Substitutions in a nanobody designed against a RelE/ParE family toxin

Target, a type II toxin-antitoxin system RelE/ParE family toxin from Chitinophagaceae (possibly a single domain): MIVRWSKRAQSELQLAYDYIKLDSSQNAEKVKDKLISRTETLAAFPEIYPLDKYKINNRGRYRAFVLYHYRISYKVMKDAVLIVRLRHTSMSPLSY

Starting nanobody: QVQLQESGGGSVQAGGSLKLSCAASGRIDGPIIWGWFRQAPGQDREFVATITFKGTIIYADSVKGRFTISRDNAKNTGYLQMNSLKPEDTAVYYCAAALIRGGRVLGGKPYWGQGTQVTVSS

The predicted pose of the binder on its target:
Amino acid sequence: MIVRWSKRAQSELQLAYDYIKLDSSQNAEKVKDKLISRTETLAAFPEIYPLDKYKINNRGRYRAFVLYHYRISYKVMKDAVLIVRLRHTSMSPLSY
Amino acid sequence: QVQLQESGGGSVQAGGSLKLSCAASGRIDGPIIWGWFRQAPGQDREFVATITFKGTIIYADSVKGRFTISRDNAKNTGYLQMNSLKPEDTAVYYCAAALIRGGRVLGGKPYWGQGTQVTVSS
Repeated sequence: MIVRWSKRAQSELQLAYDYIKLDSSQNAEKVKDKLISRTETLAAFPEIYPLDKYKINNRGRYRAFVLYHYRISYKVMKDAVLIVRLRHTSMSPLSY
Repeated sequence: QVQLQESGGGSVQAGGSLKLSCAASGRIDGPIIWGWFRQAPGQDREFVATITFKGTIIYADSVKGRFTISRDNAKNTGYLQMNSLKPEDTAVYYCAAALIRGGRVLGGKPYWGQGTQVTVSS
């Protein structure tokens, strides 16, 4: 089991990193490192977070959690966990 | 190959405490992420807690503030201290261990113990 990032989620992480970096390069690295560390736990135990209520027709594969004011959505696949979205919690949740 | 041995289960009255242990033996080729899960009769297995090698901890909401996960990296042992136990905590408790290297679970999945019964009577 490994963690993969969708193209969209990679872009959203980069945008979050760049935004934080305007204020503090050290804090931007800290937040990125904490997010990556939390995703390591998902590779081991992908079902530790609840089902994502914003996922339309969720068939039990999509889950989400919040870290550092970011909501991270991921899909549990046979051999991987796919990070699909990363959005700041001050933004309105979007169905997907 | 890694083998897990759980211990410390048993019966206790509501409000009581138990401490579970999980000893890993065999070939340990990397940092361990420990997990505790539980399953009551007729229910799906439920996440309880995880701890990483560096000490990052996650609890299920139902146990937060009452249970404490820990580990001893030198002994390859994980622990779950369960305080303020309630009858709804009655379940078979399973430990799990995932060996992590470079963001990858070695062998593709965690190892699982056979379970230990915890019974909380009112």

The target site comprises helical residues Ser37, Arg38, Glu40, Thr41, Ala43 and Ala44, strand residue Ile2, and loop residues Met1, Phe45, Ile48 and Tyr49. Both chains are numbered sequentially, without an antibody scheme. All structures and binding outcomes are computed predictions, not measurements. Substitutions are always in the binder and are made on the running best, initially the starting nanobody.

1. W34L+G35D replaces CDR1 residues Trp34 and Gly35, both grazing target Phe45. In this model, the pair appears to leave the binder far worse at binding, and it is dropped. No reliable complex emerges. Removing a tryptophan that normally fills the fold's core, or placing charge beside Phe45, could be responsible.

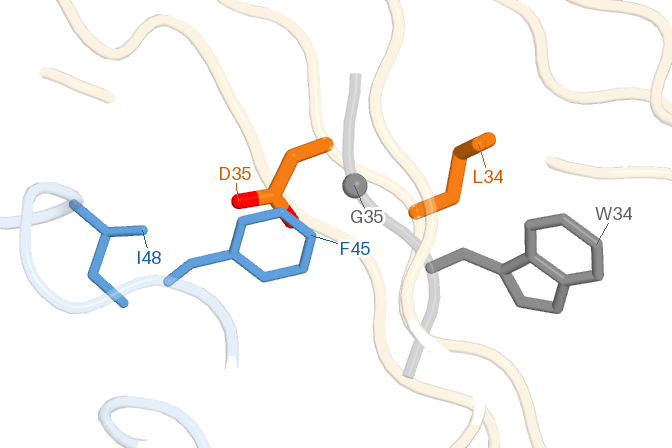
W34L+G35D near target Phe45 and Ile48, with old side chains gray, new ones orange and target residues blue. Each close-up shows one of several predicted models, with close polar atoms joined by dashes; a bond that most other predictions lack is treated as absent in the text.

2. P31N replaces a CDR1 proline with no persistent target contact. The variant is predicted to bind more strongly and becomes the running best. Asn31 has no lasting contact either, and binder Val105 loses target Ala44. The contacts do not explain the gain; a less constrained loop might.

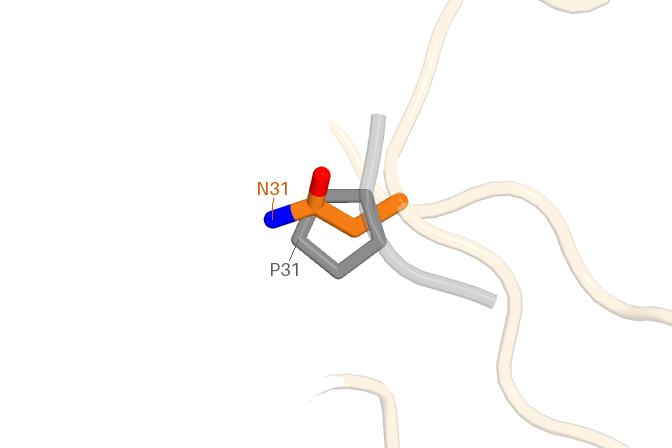
P31N, with no target residue close enough to draw.

3. T52S trims CDR2 Thr52, which brushes target Glu40 and Thr41. If it goes ahead, the running best is expected to be roughly matched, so Thr52 stays. Ser52 brushes target Ser37 and Thr41, while binder Ile33 loses Glu40. The threonine methyl seems dispensable.

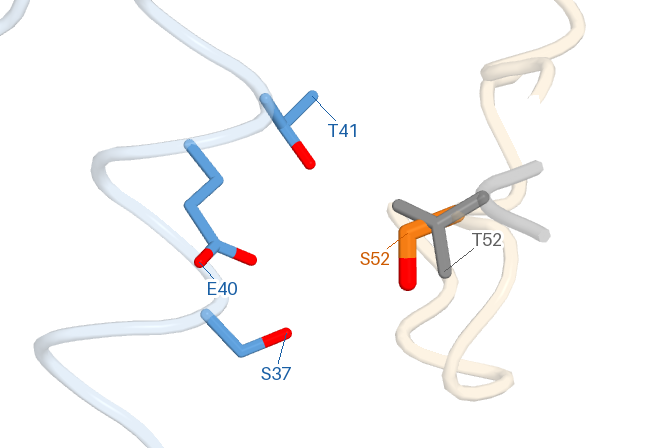
T52S near target Ser37, Glu40 and Thr41.

4. A98M lengthens CDR3 Ala98, which rests against target Ala44. Relative to the running best, it seems to strongly disfavor the modelled complex and is discarded. No credible binding mode is found, probably because the closely apposed alanines leave no room for methionine.

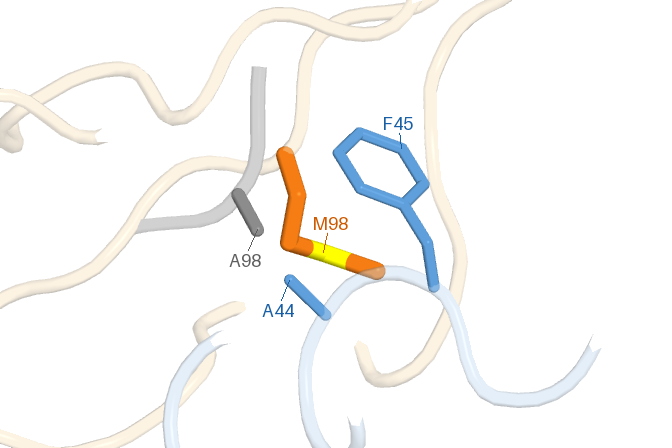
A98M near target Ala44 and Phe45.

5. I33A shortens CDR1 Ile33, which contacts target Glu40, Ala44 and Phe45. Introduced into this binder, it is a predicted setback for binding and is not kept. Ala33 only skims Ala44 and Phe45. Target Thr41 exchanges binder Thr50 for Thr52, and binder Val105 loses its packing and backbone hydrogen bond with target Met1. These wider shifts may matter more than the lost bulk.

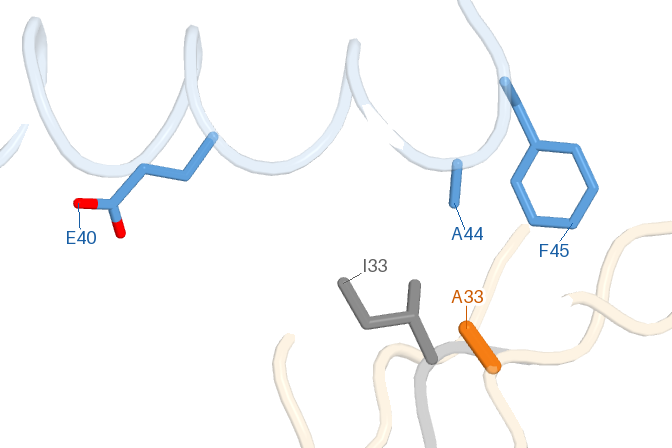
I33A near target Glu40, Ala44 and Phe45.

6. I33M+A96M changes Ile33, against target Glu40, Ala44 and Phe45, and CDR3 Ala96, also against Phe45. With this pair, the binder is predicted to grip much worse, and both are dropped. The complex cannot be modelled convincingly. Crowding around Phe45 is plausible, though neither methionine can be singled out.

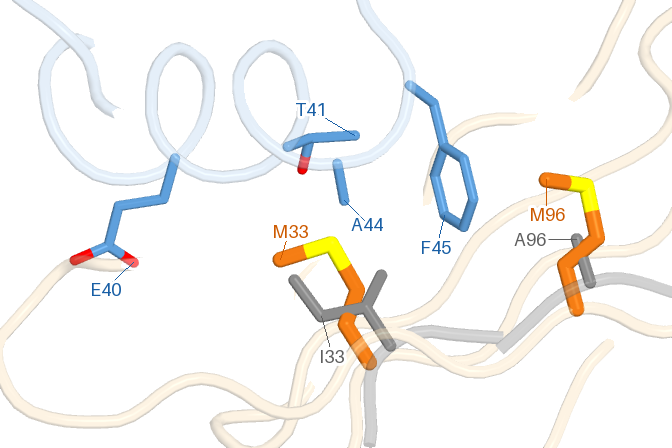
I33M+A96M near target Glu40, Thr41, Ala44 and Phe45.

7. T52V+R104M alters Thr52, lightly touching target Glu40 and Thr41, and CDR3 Arg104, lightly touching target Met1 and Ile2. In this model, the pair appears to weaken binding and is set aside. Val52 retains only a faint contact with Thr41, and Met104 with Met1. Either position may prefer a polar group at the interface rim.

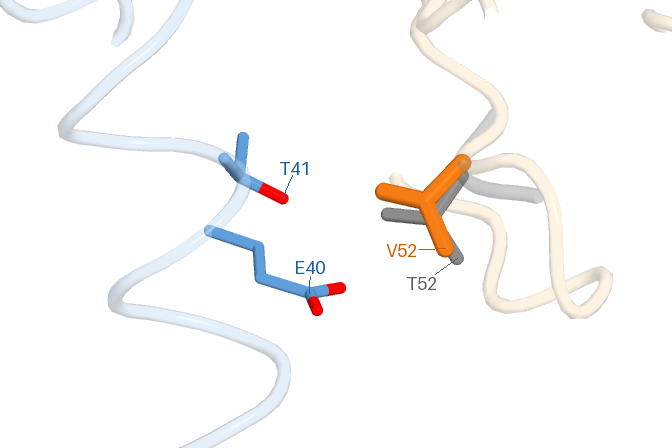
T52V near target Glu40 and Thr41.

8. G35N adds a side chain to Gly35, at the edge of target Phe45. The variant is predicted to bind far less strongly than the running best and is rejected. It has no dependable docked structure. Together with candidate 1, this suggests little room for a polar side chain beside the ring.

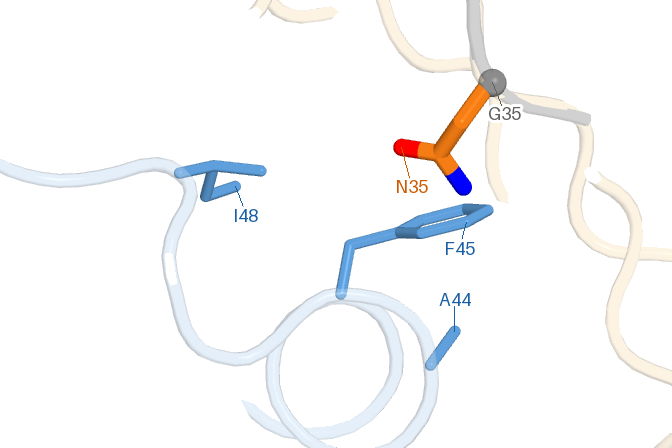
G35N, laid onto the earlier design's pose, near target Ala44, Phe45 and Ile48.

9. T52Q+T56L changes Thr52, marginally contacting target Glu40 and Thr41, and CDR2 Thr56, hydrogen-bonded to target Ser37. The running best is expected to be about equalled, and it remains in place. Gln52 hydrogen-bonds to Glu40, Leu56 lies against target Ser37 and Arg38, and binder Ile33 loses Glu40. Gains and losses may cancel.

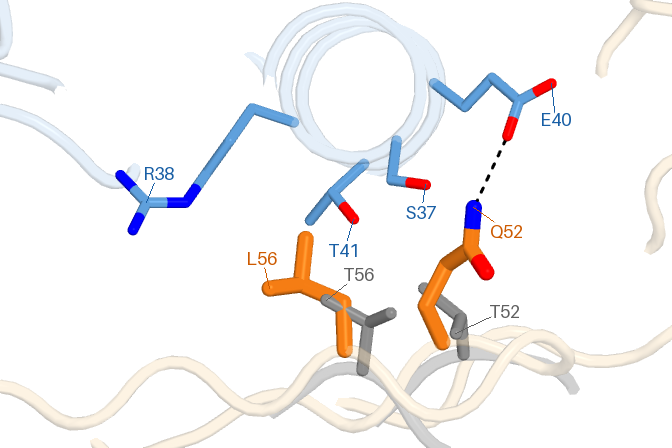
T52Q+T56L near target Ser37, Arg38, Glu40 and Thr41.

10. T50I+T52S replaces CDR2 Thr50, against target Thr41 and Phe45, and Thr52, near Glu40 and Thr41. The pair seems to favor the modelled complex and becomes the running best. Ile50 meets target Phe45 and Ile48, while Ser52 grazes Thr41. Binder Lys54 gains a salt bridge with Glu40, which Ile33 leaves; binder Thr56 gains Thr41, and Val105 regains target Ala44. Since T52S alone is neutral, the likelier driver is Ile50, whose nonpolar side chain suits this hydrophobic patch.

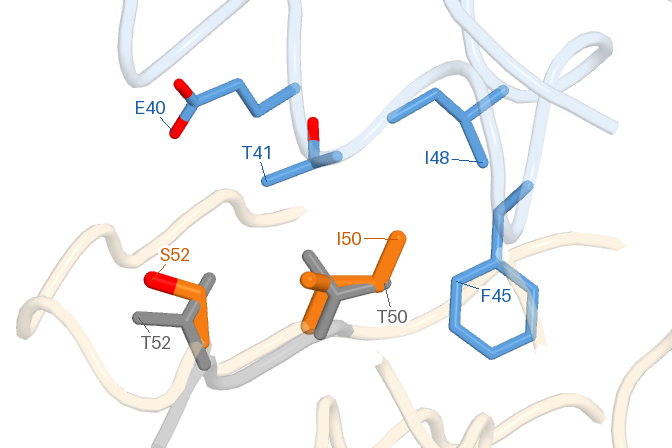
T50I+T52S near target Glu40, Thr41, Phe45 and Ile48.

11. A98H puts an imidazole ring where Ala98 meets target Ala44. It is a large predicted setback for binding and is discarded. No trustworthy complex results. As with methionine, size is the probable obstacle.

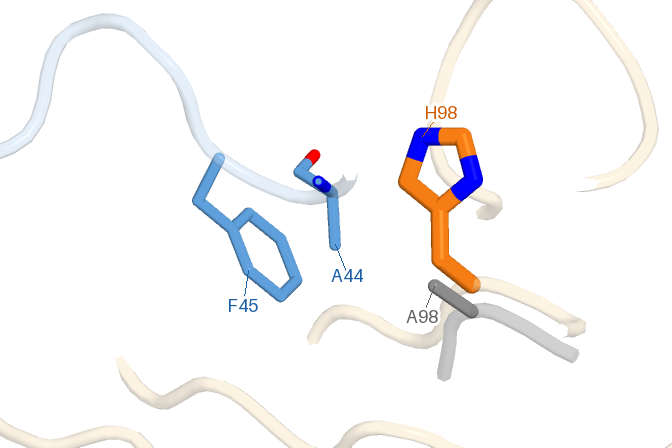
A98H near target Ala44 and Phe45.

12. T56Y+I58N changes Thr56 and Ile58 in CDR2. Both contact target Arg38 and Thr41, and Ile58 also reaches Ile48 and Tyr49. With this pair, the binder is predicted to grip worse, so neither is kept. Tyr56 hydrogen-bonds to target Asp33 and lies along Lys34 and Ser37; Asn58 contacts Arg38 and hydrogen-bonds to Tyr49. Despite further new contacts, binder Ile33 leaves target Phe45 and the Lys54 salt bridge disappears. The added hydrogen bonds apparently do not repay these losses.

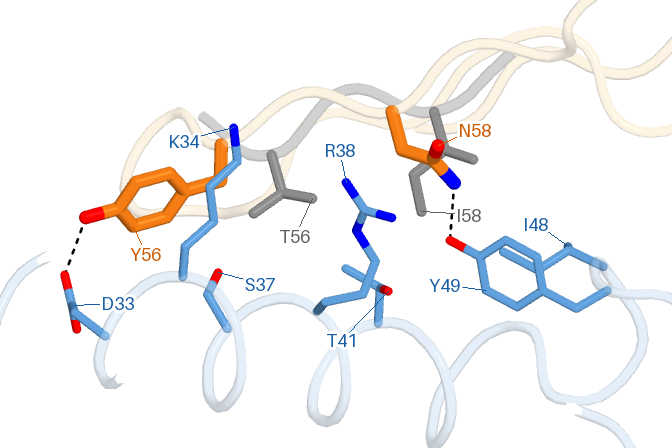
T56Y+I58N near target Asp33, Lys34, Ser37, Arg38, Thr41 and Tyr49.

13. I33D introduces a charge at Ile33, now resting on target Ala44 and Phe45. In this model, it appears to improve binding and becomes the running best. Binder Asp33 only skims those residues, much as alanine does in candidate 5 on an earlier background. The contacts do not explain the opposite outcomes.

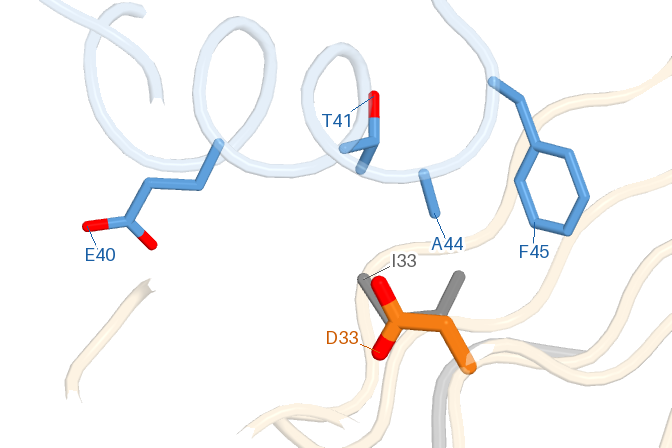
I33D near target Glu40, Thr41, Ala44 and Phe45.

14. I58F enlarges Ile58, which sits against target Arg38 and Thr41. The variant is predicted to bind much less strongly than the running best and is dropped. Phe58 keeps both contacts and adds target Ile48, but binder Thr56 loses Thr41. The rigid ring may displace the neighboring part of CDR2.

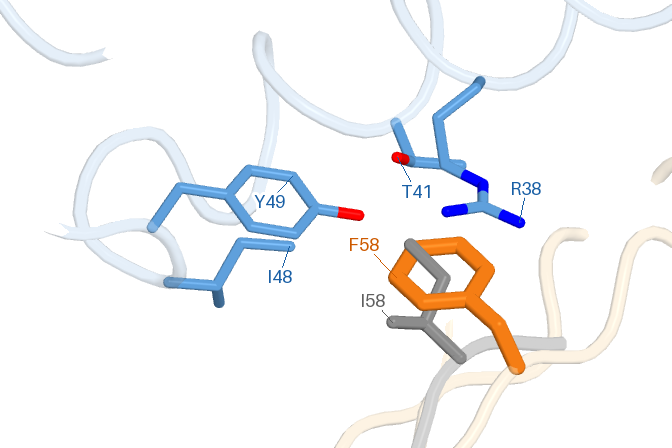
I58F near target Arg38, Thr41, Ile48 and Tyr49.

15. V105L extends CDR3 Val105, which contacts target Met1, Ala43 and Ala44 and forms a backbone hydrogen bond with Met1. The running best is expected to remain the better binder and is retained. Leu105 preserves the Met1 interactions but loses both alanines, suggesting that compact valine fits this surface better.

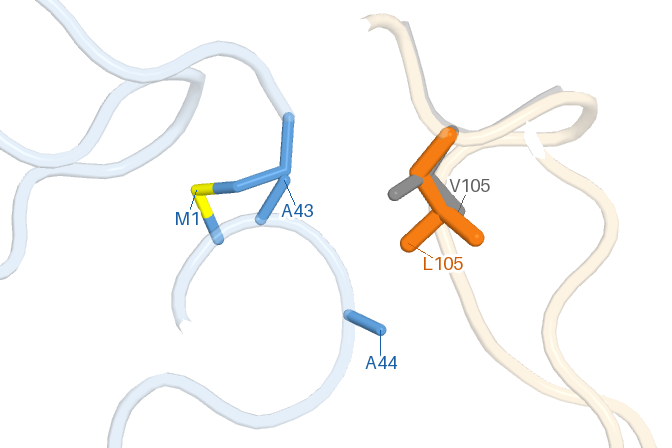
V105L near target Met1, Ala43 and Ala44.

16. I58H places a polar ring where Ile58 meets target Arg38 and Thr41. It seems to disfavor the modelled complex and is not adopted. His58 contacts and hydrogen-bonds to target Arg38 and Tyr49 but leaves Thr41. Binder Ile50 shifts from target Ile48 to Thr41, and Thr56 gains target Ser37. Aliphatic packing here appears more valuable than hydrogen bonding.

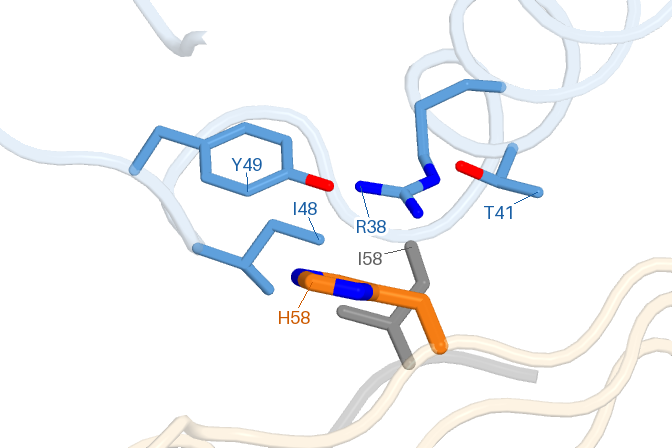
I58H near target Arg38, Thr41, Ile48 and Tyr49.

17. A98I introduces a branched side chain at Ala98, facing target Ala44. It is a severe predicted setback for binding and is rejected. No convincing complex forms. Flexible, aromatic and branched replacements all fare alike, pointing to a lack of space.

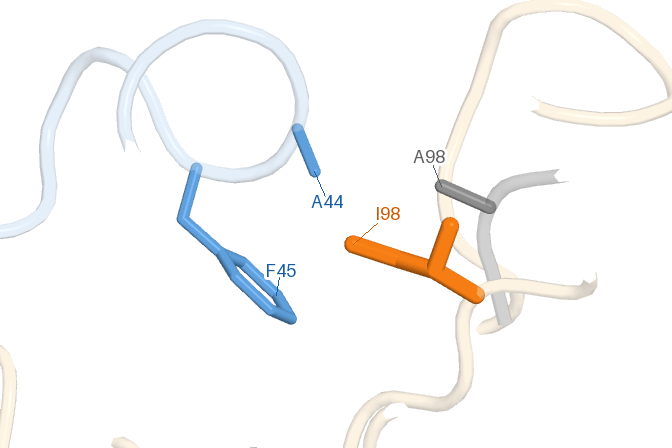
A98I near target Ala44 and Phe45.

The overall best is candidate 13, carrying P31N+I33D+T50I+T52S, and it is predicted to bind far better than the starting nanobody.

Final sequence: QVQLQESGGGSVQAGGSLKLSCAASGRIDGNIDWGWFRQAPGQDREFVAIISFKGTIIYADSVKGRFTISRDNAKNTGYLQMNSLKPEDTAVYYCAAALIRGGRVLGGKPYWGQGTQVTVSS

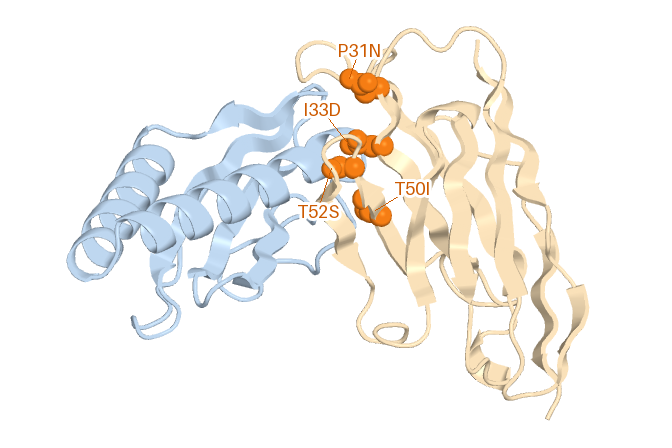
The final complex, with the target pale blue, the binder pale orange and side chains differing from the start as orange spheres.

The predictions favor a close nonpolar fit around target Phe45 and Ile48, supplied by binder Phe37, Phe47, Ile50, Ala96 and Pro110. They favor small residues at the center, with Gly35 beside target Phe45 and Ala98 against Ala44. Compact, branched side chains suit the flanks: Ile58 on target Arg38 and Thr41, and Val105 on Met1, Ala43 and Ala44, with its backbone bonded to Met1. At the rim, binder Lys54 pairs with target Glu40, Thr56 meets Thr41 and Arg104 meets Ile2. Binder Asn31 and Asp33 are favored for reasons the contacts leave open. The predictions argue against enlarging positions 35 and 98, rings at 58, leucine at 105, and trading established packing for extra hydrogen bonds.